# A nanobody against a START-like domain from Spirosomataceae

The target was a START-like domain-containing protein from Spirosomataceae: MTKHKFVTEFPFKTSPKVLFNYINSAGGLQQWFANHVSIDSDQNYIFEWDETLHKATHVSRPGKSARFDFLDADEGNSLEFKLILGELDGSTYLRISDTSDNDDDDELQDLWEGLISDLKDIVGG

The starting binder was a nanobody (VHH) of 114 residues: QVQLVESGGGLVQAGGSLRLSCAASGSSSHFLFTGWYRQAPGKQRELVAAITYGMPPEYADSVKGRFTLSRDNAKNTVYLQMNSLKPEDTAVYYCNVANAGSYWGQGTQVTVSS

The predicted pose of the binder on its target:
């Protein structure tokens, strides 16, 4: 079992406080990342894409980062969203660390560009 | 908007093979979830094969070992290779993709004669 870590960053015009809600809450993630997102009684996040459910643990550094480690059949996969303030332009950057079985960096970049384009439409840049 | 184009359906004798294609285009052409569903007349739609980004492909028990899901990353196309076809596989096959939104193709008919 070989997992590949992919890292990319995107600039946002919106404040880190607004953006954090969209990477660290069930309601926020449900707007751009998955069809439905809920939290179970053990505080695990459950992501739904169509009829499939994917459970992950959740660790948050408030205002700074959110990390999801997937469980069960998805074990070893993880996502980390980290907010970084750009020193020169004052922009908020979102760093995405995506660990999975996919080792095609061009495909992963295209995937994240599409997802982040949807998120930017929601938050106004 | 996202458009899905399914192809590859048709009429085939039992024991034969077909390869279905699902190509995505539009504002997003890569998705966290891709699935193939089928619906036979008078039956509920069922998930046949799915791939969620970063996770192994999954198959319905009725098709495991006979159907194989694969991907051509350069063409943003997902394939369903269907081998050892049985009359019970007769259905309209639908491609579905999802991130936050969910999108469906119009379906392609697969008919397996005995």

The site combined aromatic target residues (W32, F33, W49, F70), a helical face bearing L111 and L115, and polar groups such as N35, D50 and D98. All three of the nanobody's CDR loops reached it, along with part of the framework. Residues are numbered sequentially along each chain, not by an antibody scheme. All structures and effects here come from a structure prediction model, and real binding may differ.

Each design was built on and compared with the current lead, initially the starting nanobody.

## The aromatic surface and its polar edges

F33G+Y53D was expected to reduce affinity sharply. Binder F33 had rested against target W49, D50 and T52, while binder Y53 had hydrogen-bonded to target D98 and lain against L108 and L111. The model could no longer place the nanobody reliably. Losing the rings and bringing a carboxylate near target D98 were both plausible causes.

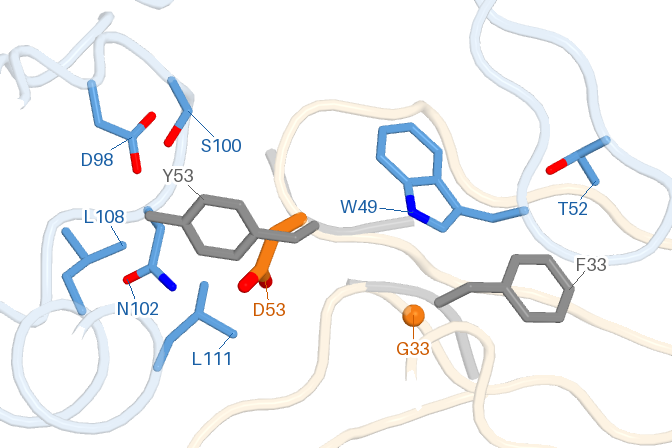
F33G+Y53D laid onto the earlier pose near target W49, D98 and L111, with old side chains gray, new ones orange and target residues blue. Throughout, dashed lines are the polar contacts of just the one model drawn; the text counts only contacts that most of the models share.

S102D was less likely to bind, by the model. The binder's serine had only grazed target N35 and D50. Aspartate put a negative charge beside D50, and the resulting repulsion probably contributed to the decline. Binder N99 also lost contact with target L115.

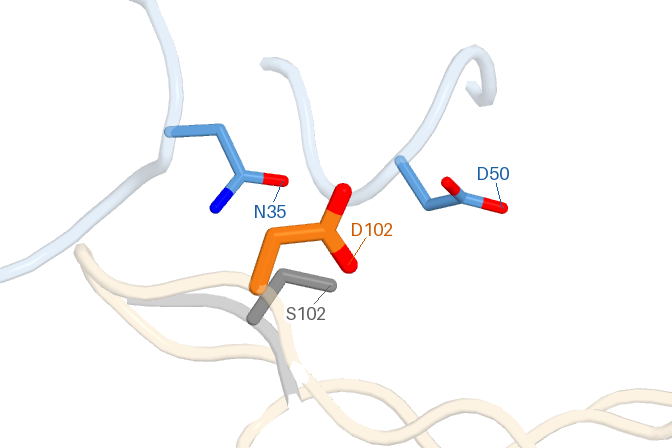
S102D beside target N35 and D50.

Y53F+G54S ranked far worse. Phenylalanine lacked the hydroxyl with which binder Y53 could bond to target D98, and serine replaced a glycine whose backbone had bonded to target N77. No dependable pose emerged, and the effects of these edits could not be separated.

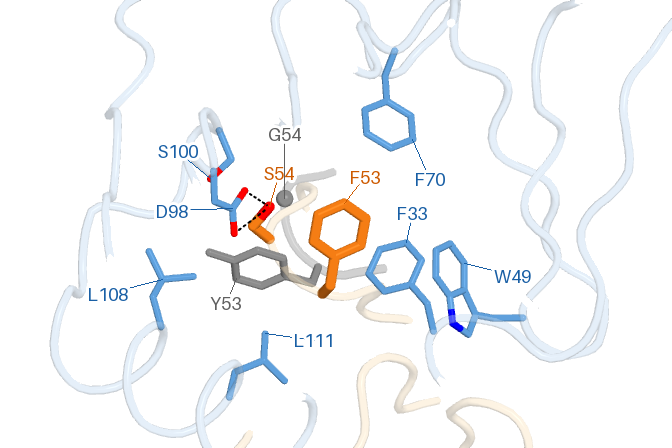
Y53F+G54S near target W49, F70, D98 and S100.

F31V+N99Q was expected to be a much weaker binder. Binder F31 had merely brushed target L111, whereas binder N99 had made backbone hydrogen bonds with target N35 and touched L115. The complex became uncertain. Glutamine keeps the amide but extends it by a carbon, which may have unsettled CDR3, though the valine could also have been responsible.

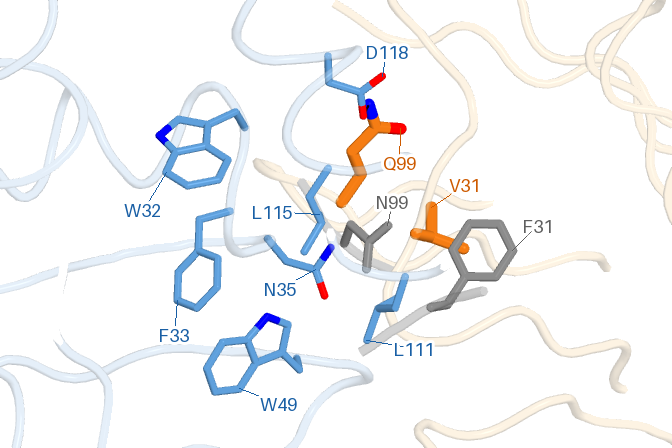
F31V+N99Q near target N35, L111 and L115.

## The H54 flank and the N35 edge

T52I+M55G left the ranking essentially unchanged and was not kept. Isoleucine preserved the binder threonine's contacts with target W49 and H54 but lost its hydrogen bond to H54. Glycine gave up the methionine's contacts with target H54, F70 and D74. New hydrogen bonds from binder N96 and S102 to target D50 may have offset these losses.

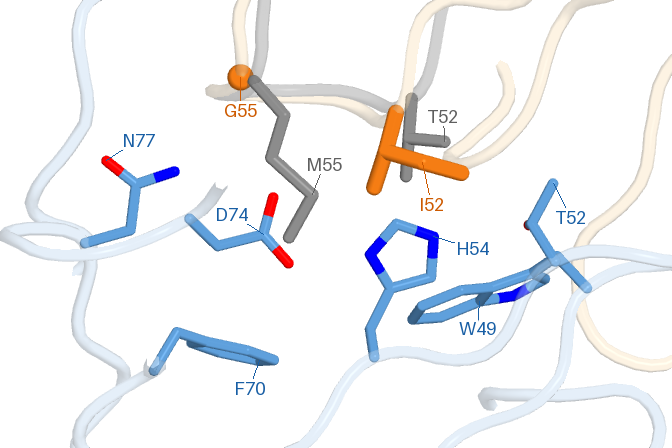
T52I+M55G near target W49, H54, F70 and D74.

N99H was expected to reduce affinity. With an imidazole replacing the binder's asparagine, the model no longer settled on a pose. This single edit suggested that the side chain mattered even though the bonds to target N35 had run through the backbone, perhaps because it helped shape the loop.

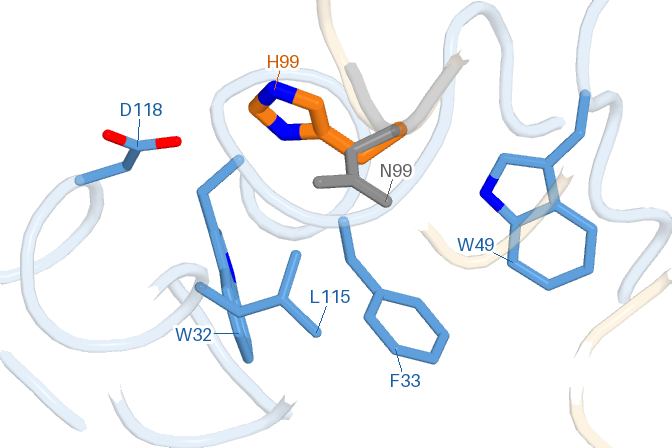
N99H near target W32, F33, L115 and D118.

S102T was expected to enhance affinity and became the current lead. Where serine had made only glancing contact, the binder's threonine hydrogen-bonded to target N35. Its extra methyl group may have oriented the hydroxyl, without the charge that aspartate had brought near target D50. The gain came despite the loss of a salt bridge between binder R45 and target E51.

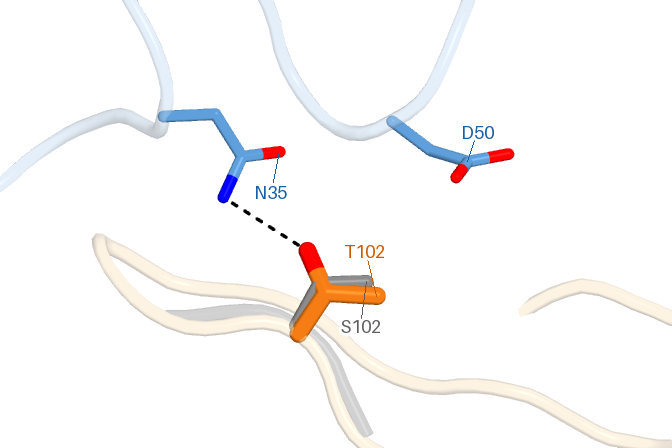
S102T beside target N35 and D50.

## The helical face and the W32 loop

With F31E, the nanobody was far less likely to bind, by the model. The binder's phenylalanine had scarcely reached target L111, yet its replacement left no reliable pose. Glutamate may have been repelled by the acidic target E107 and D110, or the ring may have supported CDR1 from within.

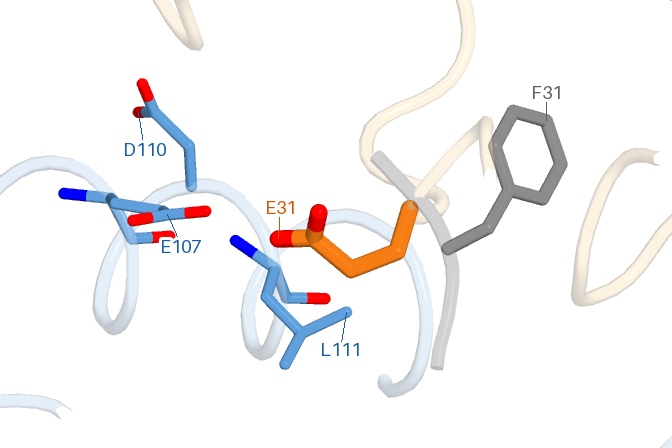
F31E laid onto the earlier pose near target E107, D110 and L111.

A100Y ranked worse. The binder's alanine had touched target W32 and bonded through its backbone to N35. Tyrosine retained both interactions and also reached target Q31 and D118, but binder N99 lost target L115 and binder M55 lost target H54. Accommodating the ring apparently cost more elsewhere than it gained locally.

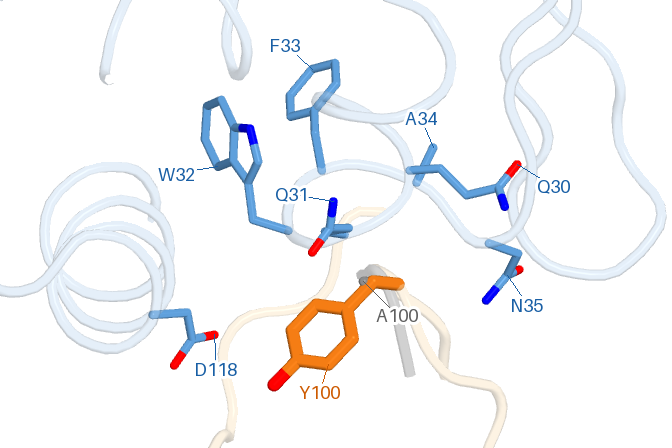
A100Y near target Q31, W32, N35 and D118.

## The D98 strand and the D118 rim

G54Q was expected to be a stronger binder and took over as the current lead. The binder's glycine had only skimmed target N77, S100 and D101. Glutamine lay against target F70 and S100 and hydrogen-bonded to D98 and the backbones of S78 and T99, while its own backbone bonded to N77. An amide both donates and accepts hydrogen bonds, which probably suited this polar recess. Neighbouring binder Y53 also gained contacts with target F33, L79 and W112.

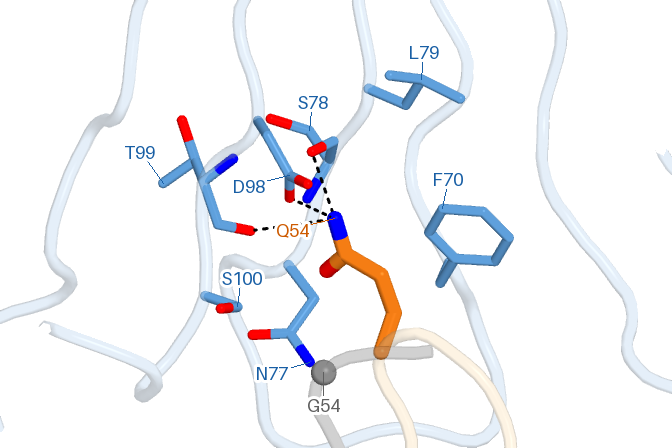
G54Q among target F70, N77, S78, D98, T99 and S100.

S28N+A98S ranked better, and both edits were carried forward in the current lead. Binder S28 had hardly reached target D118, whereas the longer asparagine hydrogen-bonded to it and to the backbone of target G114. Binder residue 98 stayed at the fringe of target N35, W49 and D50. The new bonds made S28N the likelier contributor, but neither edit was tested alone.

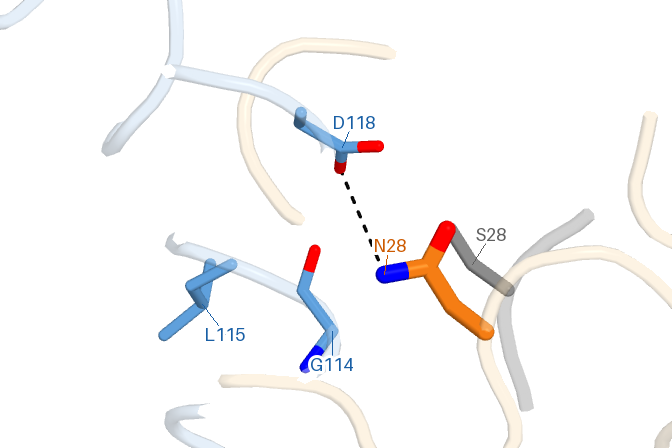
S28N beside target G114, L115 and D118.

## The hydrophobic centre around W49

L32V+N99Y was expected to reduce affinity. Binder L32 had spanned target F33, W49, L111 and L115, but the shorter valine reached only W49 and L115. Tyrosine kept the asparagine's interactions with target N35 and L115. Binder H30 also lost target D110 and L111, suggesting a shift in CDR1, although either edit could have caused it.

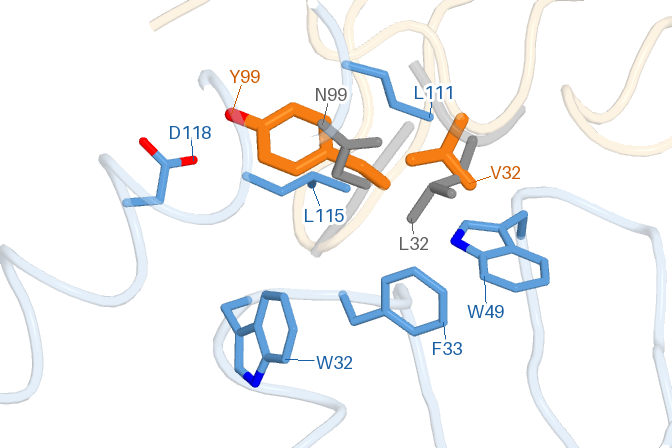
L32V+N99Y near target F33, W49, L111 and L115.

L32E+N99Q ranked far worse, and its docking was uncertain. Glutamate put a charge where the binder's leucine had met aromatic and aliphatic target side chains, a setting in which shedding water is costly. Glutamine again replaced the binder asparagine beside target N35, so the decline could not be assigned to L32E alone.

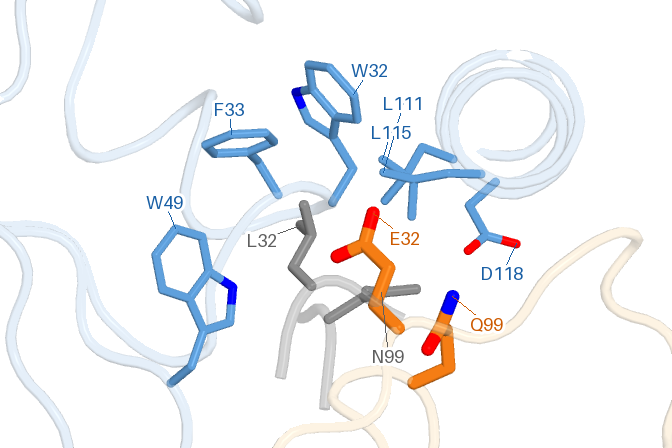
L32E+N99Q laid onto the earlier pose near target F33, W49, L111 and L115.

Y53R was expected to be a weaker binder. In the current lead, the tyrosine lay among target F33, W49, F70, L79, L111 and W112 while hydrogen-bonding to D98. Arginine formed a salt bridge with D98 but lost the hydrophobic contacts, and binder Q54 lost its bonds to target S78 and D98. Pairing charges apparently could not replace a well-fitted ring.

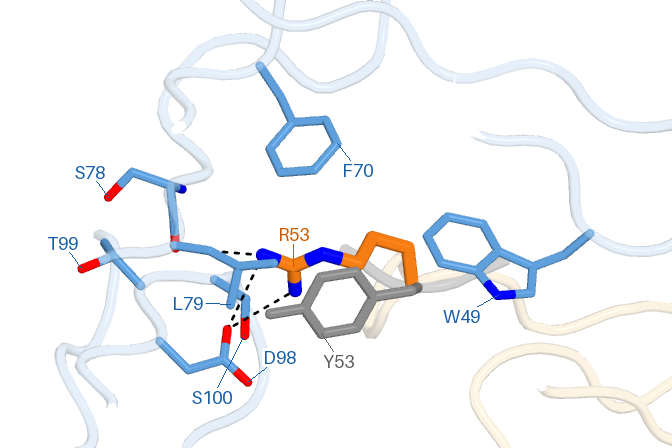
Y53R near target W49, F70, L79 and D98.

S98T was less likely to bind, by the model. Threonine pressed against target W49, which the binder's serine had only brushed, while binder Y53 lost its contacts with target F33, W49 and F70. The added methyl may have disturbed the fit around W49.

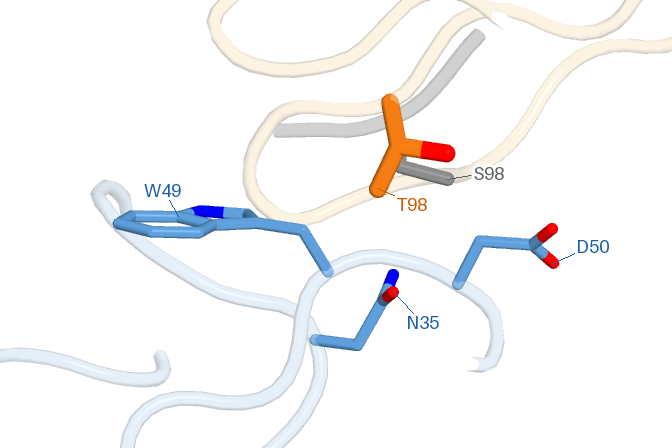
S98T beside target N35, W49 and D50.

## The helix and the margins of the aromatic surface

H30G+S98A was expected to reduce affinity greatly. Binder H30 had rested on target D110 and L111, and glycine left only faint contact with that helix. The bond from binder N28 to target G114 disappeared too. Alanine, like serine, remained peripheral at binder position 98 and had been present in earlier leads, so H30G was the likelier cause, though it was not isolated.

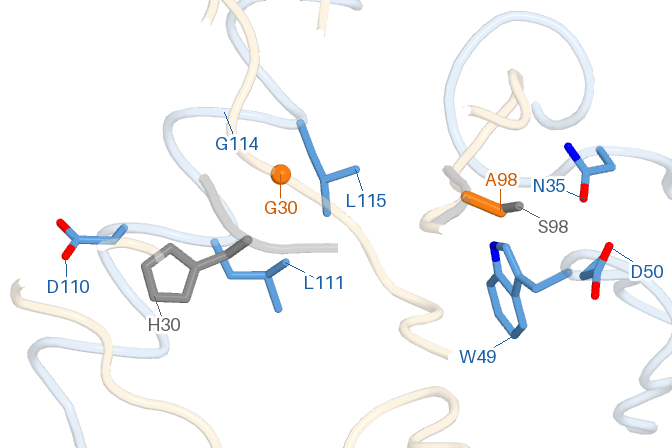
H30G+S98A near target W49, D50, D110 and L111.

L32Y ranked far worse. Tyrosine kept the binder leucine's contacts with target F33, W49 and L111 but missed L115. Binder Y53 lost target F33 and W49, and binder N28 lost its bond to target D118. The larger, flatter side chain probably fitted this space poorly and displaced its neighbours.

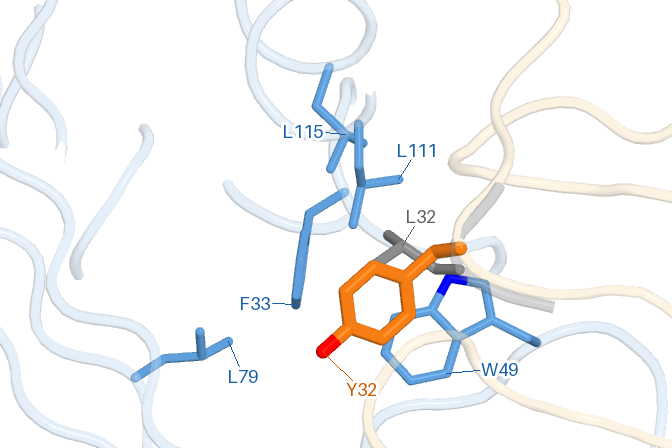
L32Y among target F33, W49, L111 and L115.

T52Q+T102S was expected to be a much weaker binder. Glutamine touched target H54 instead of W49, where binder T52 had rested, and serine gave up the hydrogen bond from binder T102 to target N35. Binder Y53 also lost target L79 and W112. Undoing the favourable S102T probably contributed, while the share due to T52Q remained unknown.

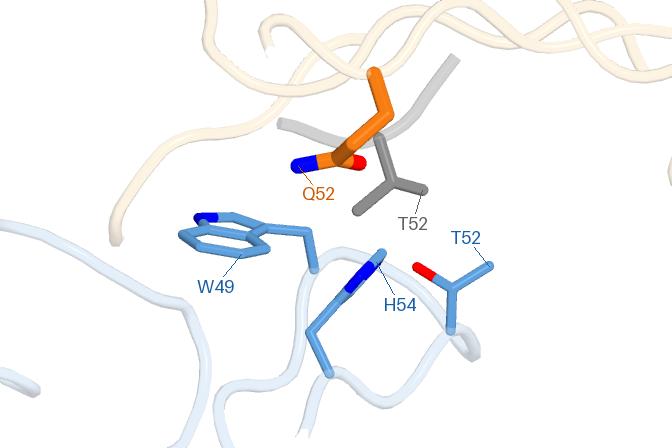
T52Q near target W49, T52 and H54.

By the model, A100V made binding less likely. Valine preserved the binder alanine's contact with target W32 and its backbone bond to N35, so the local contacts did not explain the result. Farther away, binder H30 moved from target D110 and L111 to G114 and L115, and binder N28 lost its bond to G114. As with tyrosine, extra bulk may have shifted the fit.

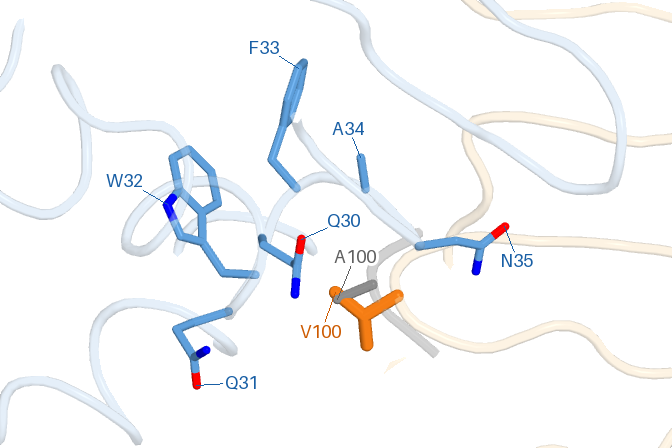
A100V near target W32, F33, A34 and N35.

## The complete interface

The best design overall carried S28N+G54Q+A98S+S102T. It ranked far better than the starting nanobody, and its interface was predicted with confidence.

Its sequence was: QVQLVESGGGLVQAGGSLRLSCAASGSNSHFLFTGWYRQAPGKQRELVAAITYQMPPEYADSVKGRFTLSRDNAKNTVYLQMNSLKPEDTAVYYCNVSNAGTYWGQGTQVTVSS

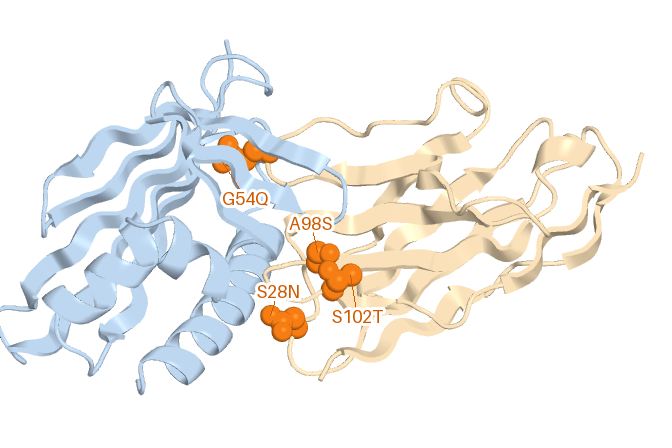
The whole final complex, with the target pale blue, the binder pale orange and side chains that differ from the start as orange spheres.

The predictions favoured a closely fitted hydrophobic centre. Binder position 32 suited leucine, which spanned target F33, W49, L111 and L115. Position 53 suited tyrosine, whose ring met the aromatic surface while its hydroxyl could reach target D98. Binder H30 against the helix and F33 against target W49 were retained, though neither was edited alone.

Around that centre, the model preferred neutral hydrogen-bonding side chains on the binder: glutamine at 54 for target D98 and the nearby backbone, threonine at 102 for target N35, and probably asparagine at 28 for target G114 and D118. Along the N35 edge, it favoured keeping binder N99 and small residues at 98 and 100.

The predictions argued against acidic residues at binder positions 31 and 102, and probably at 32 and 53, as well as arginine at 53 and added bulk at 32, 98 or 100. A new contact tended not to help when neighbouring residues lost theirs.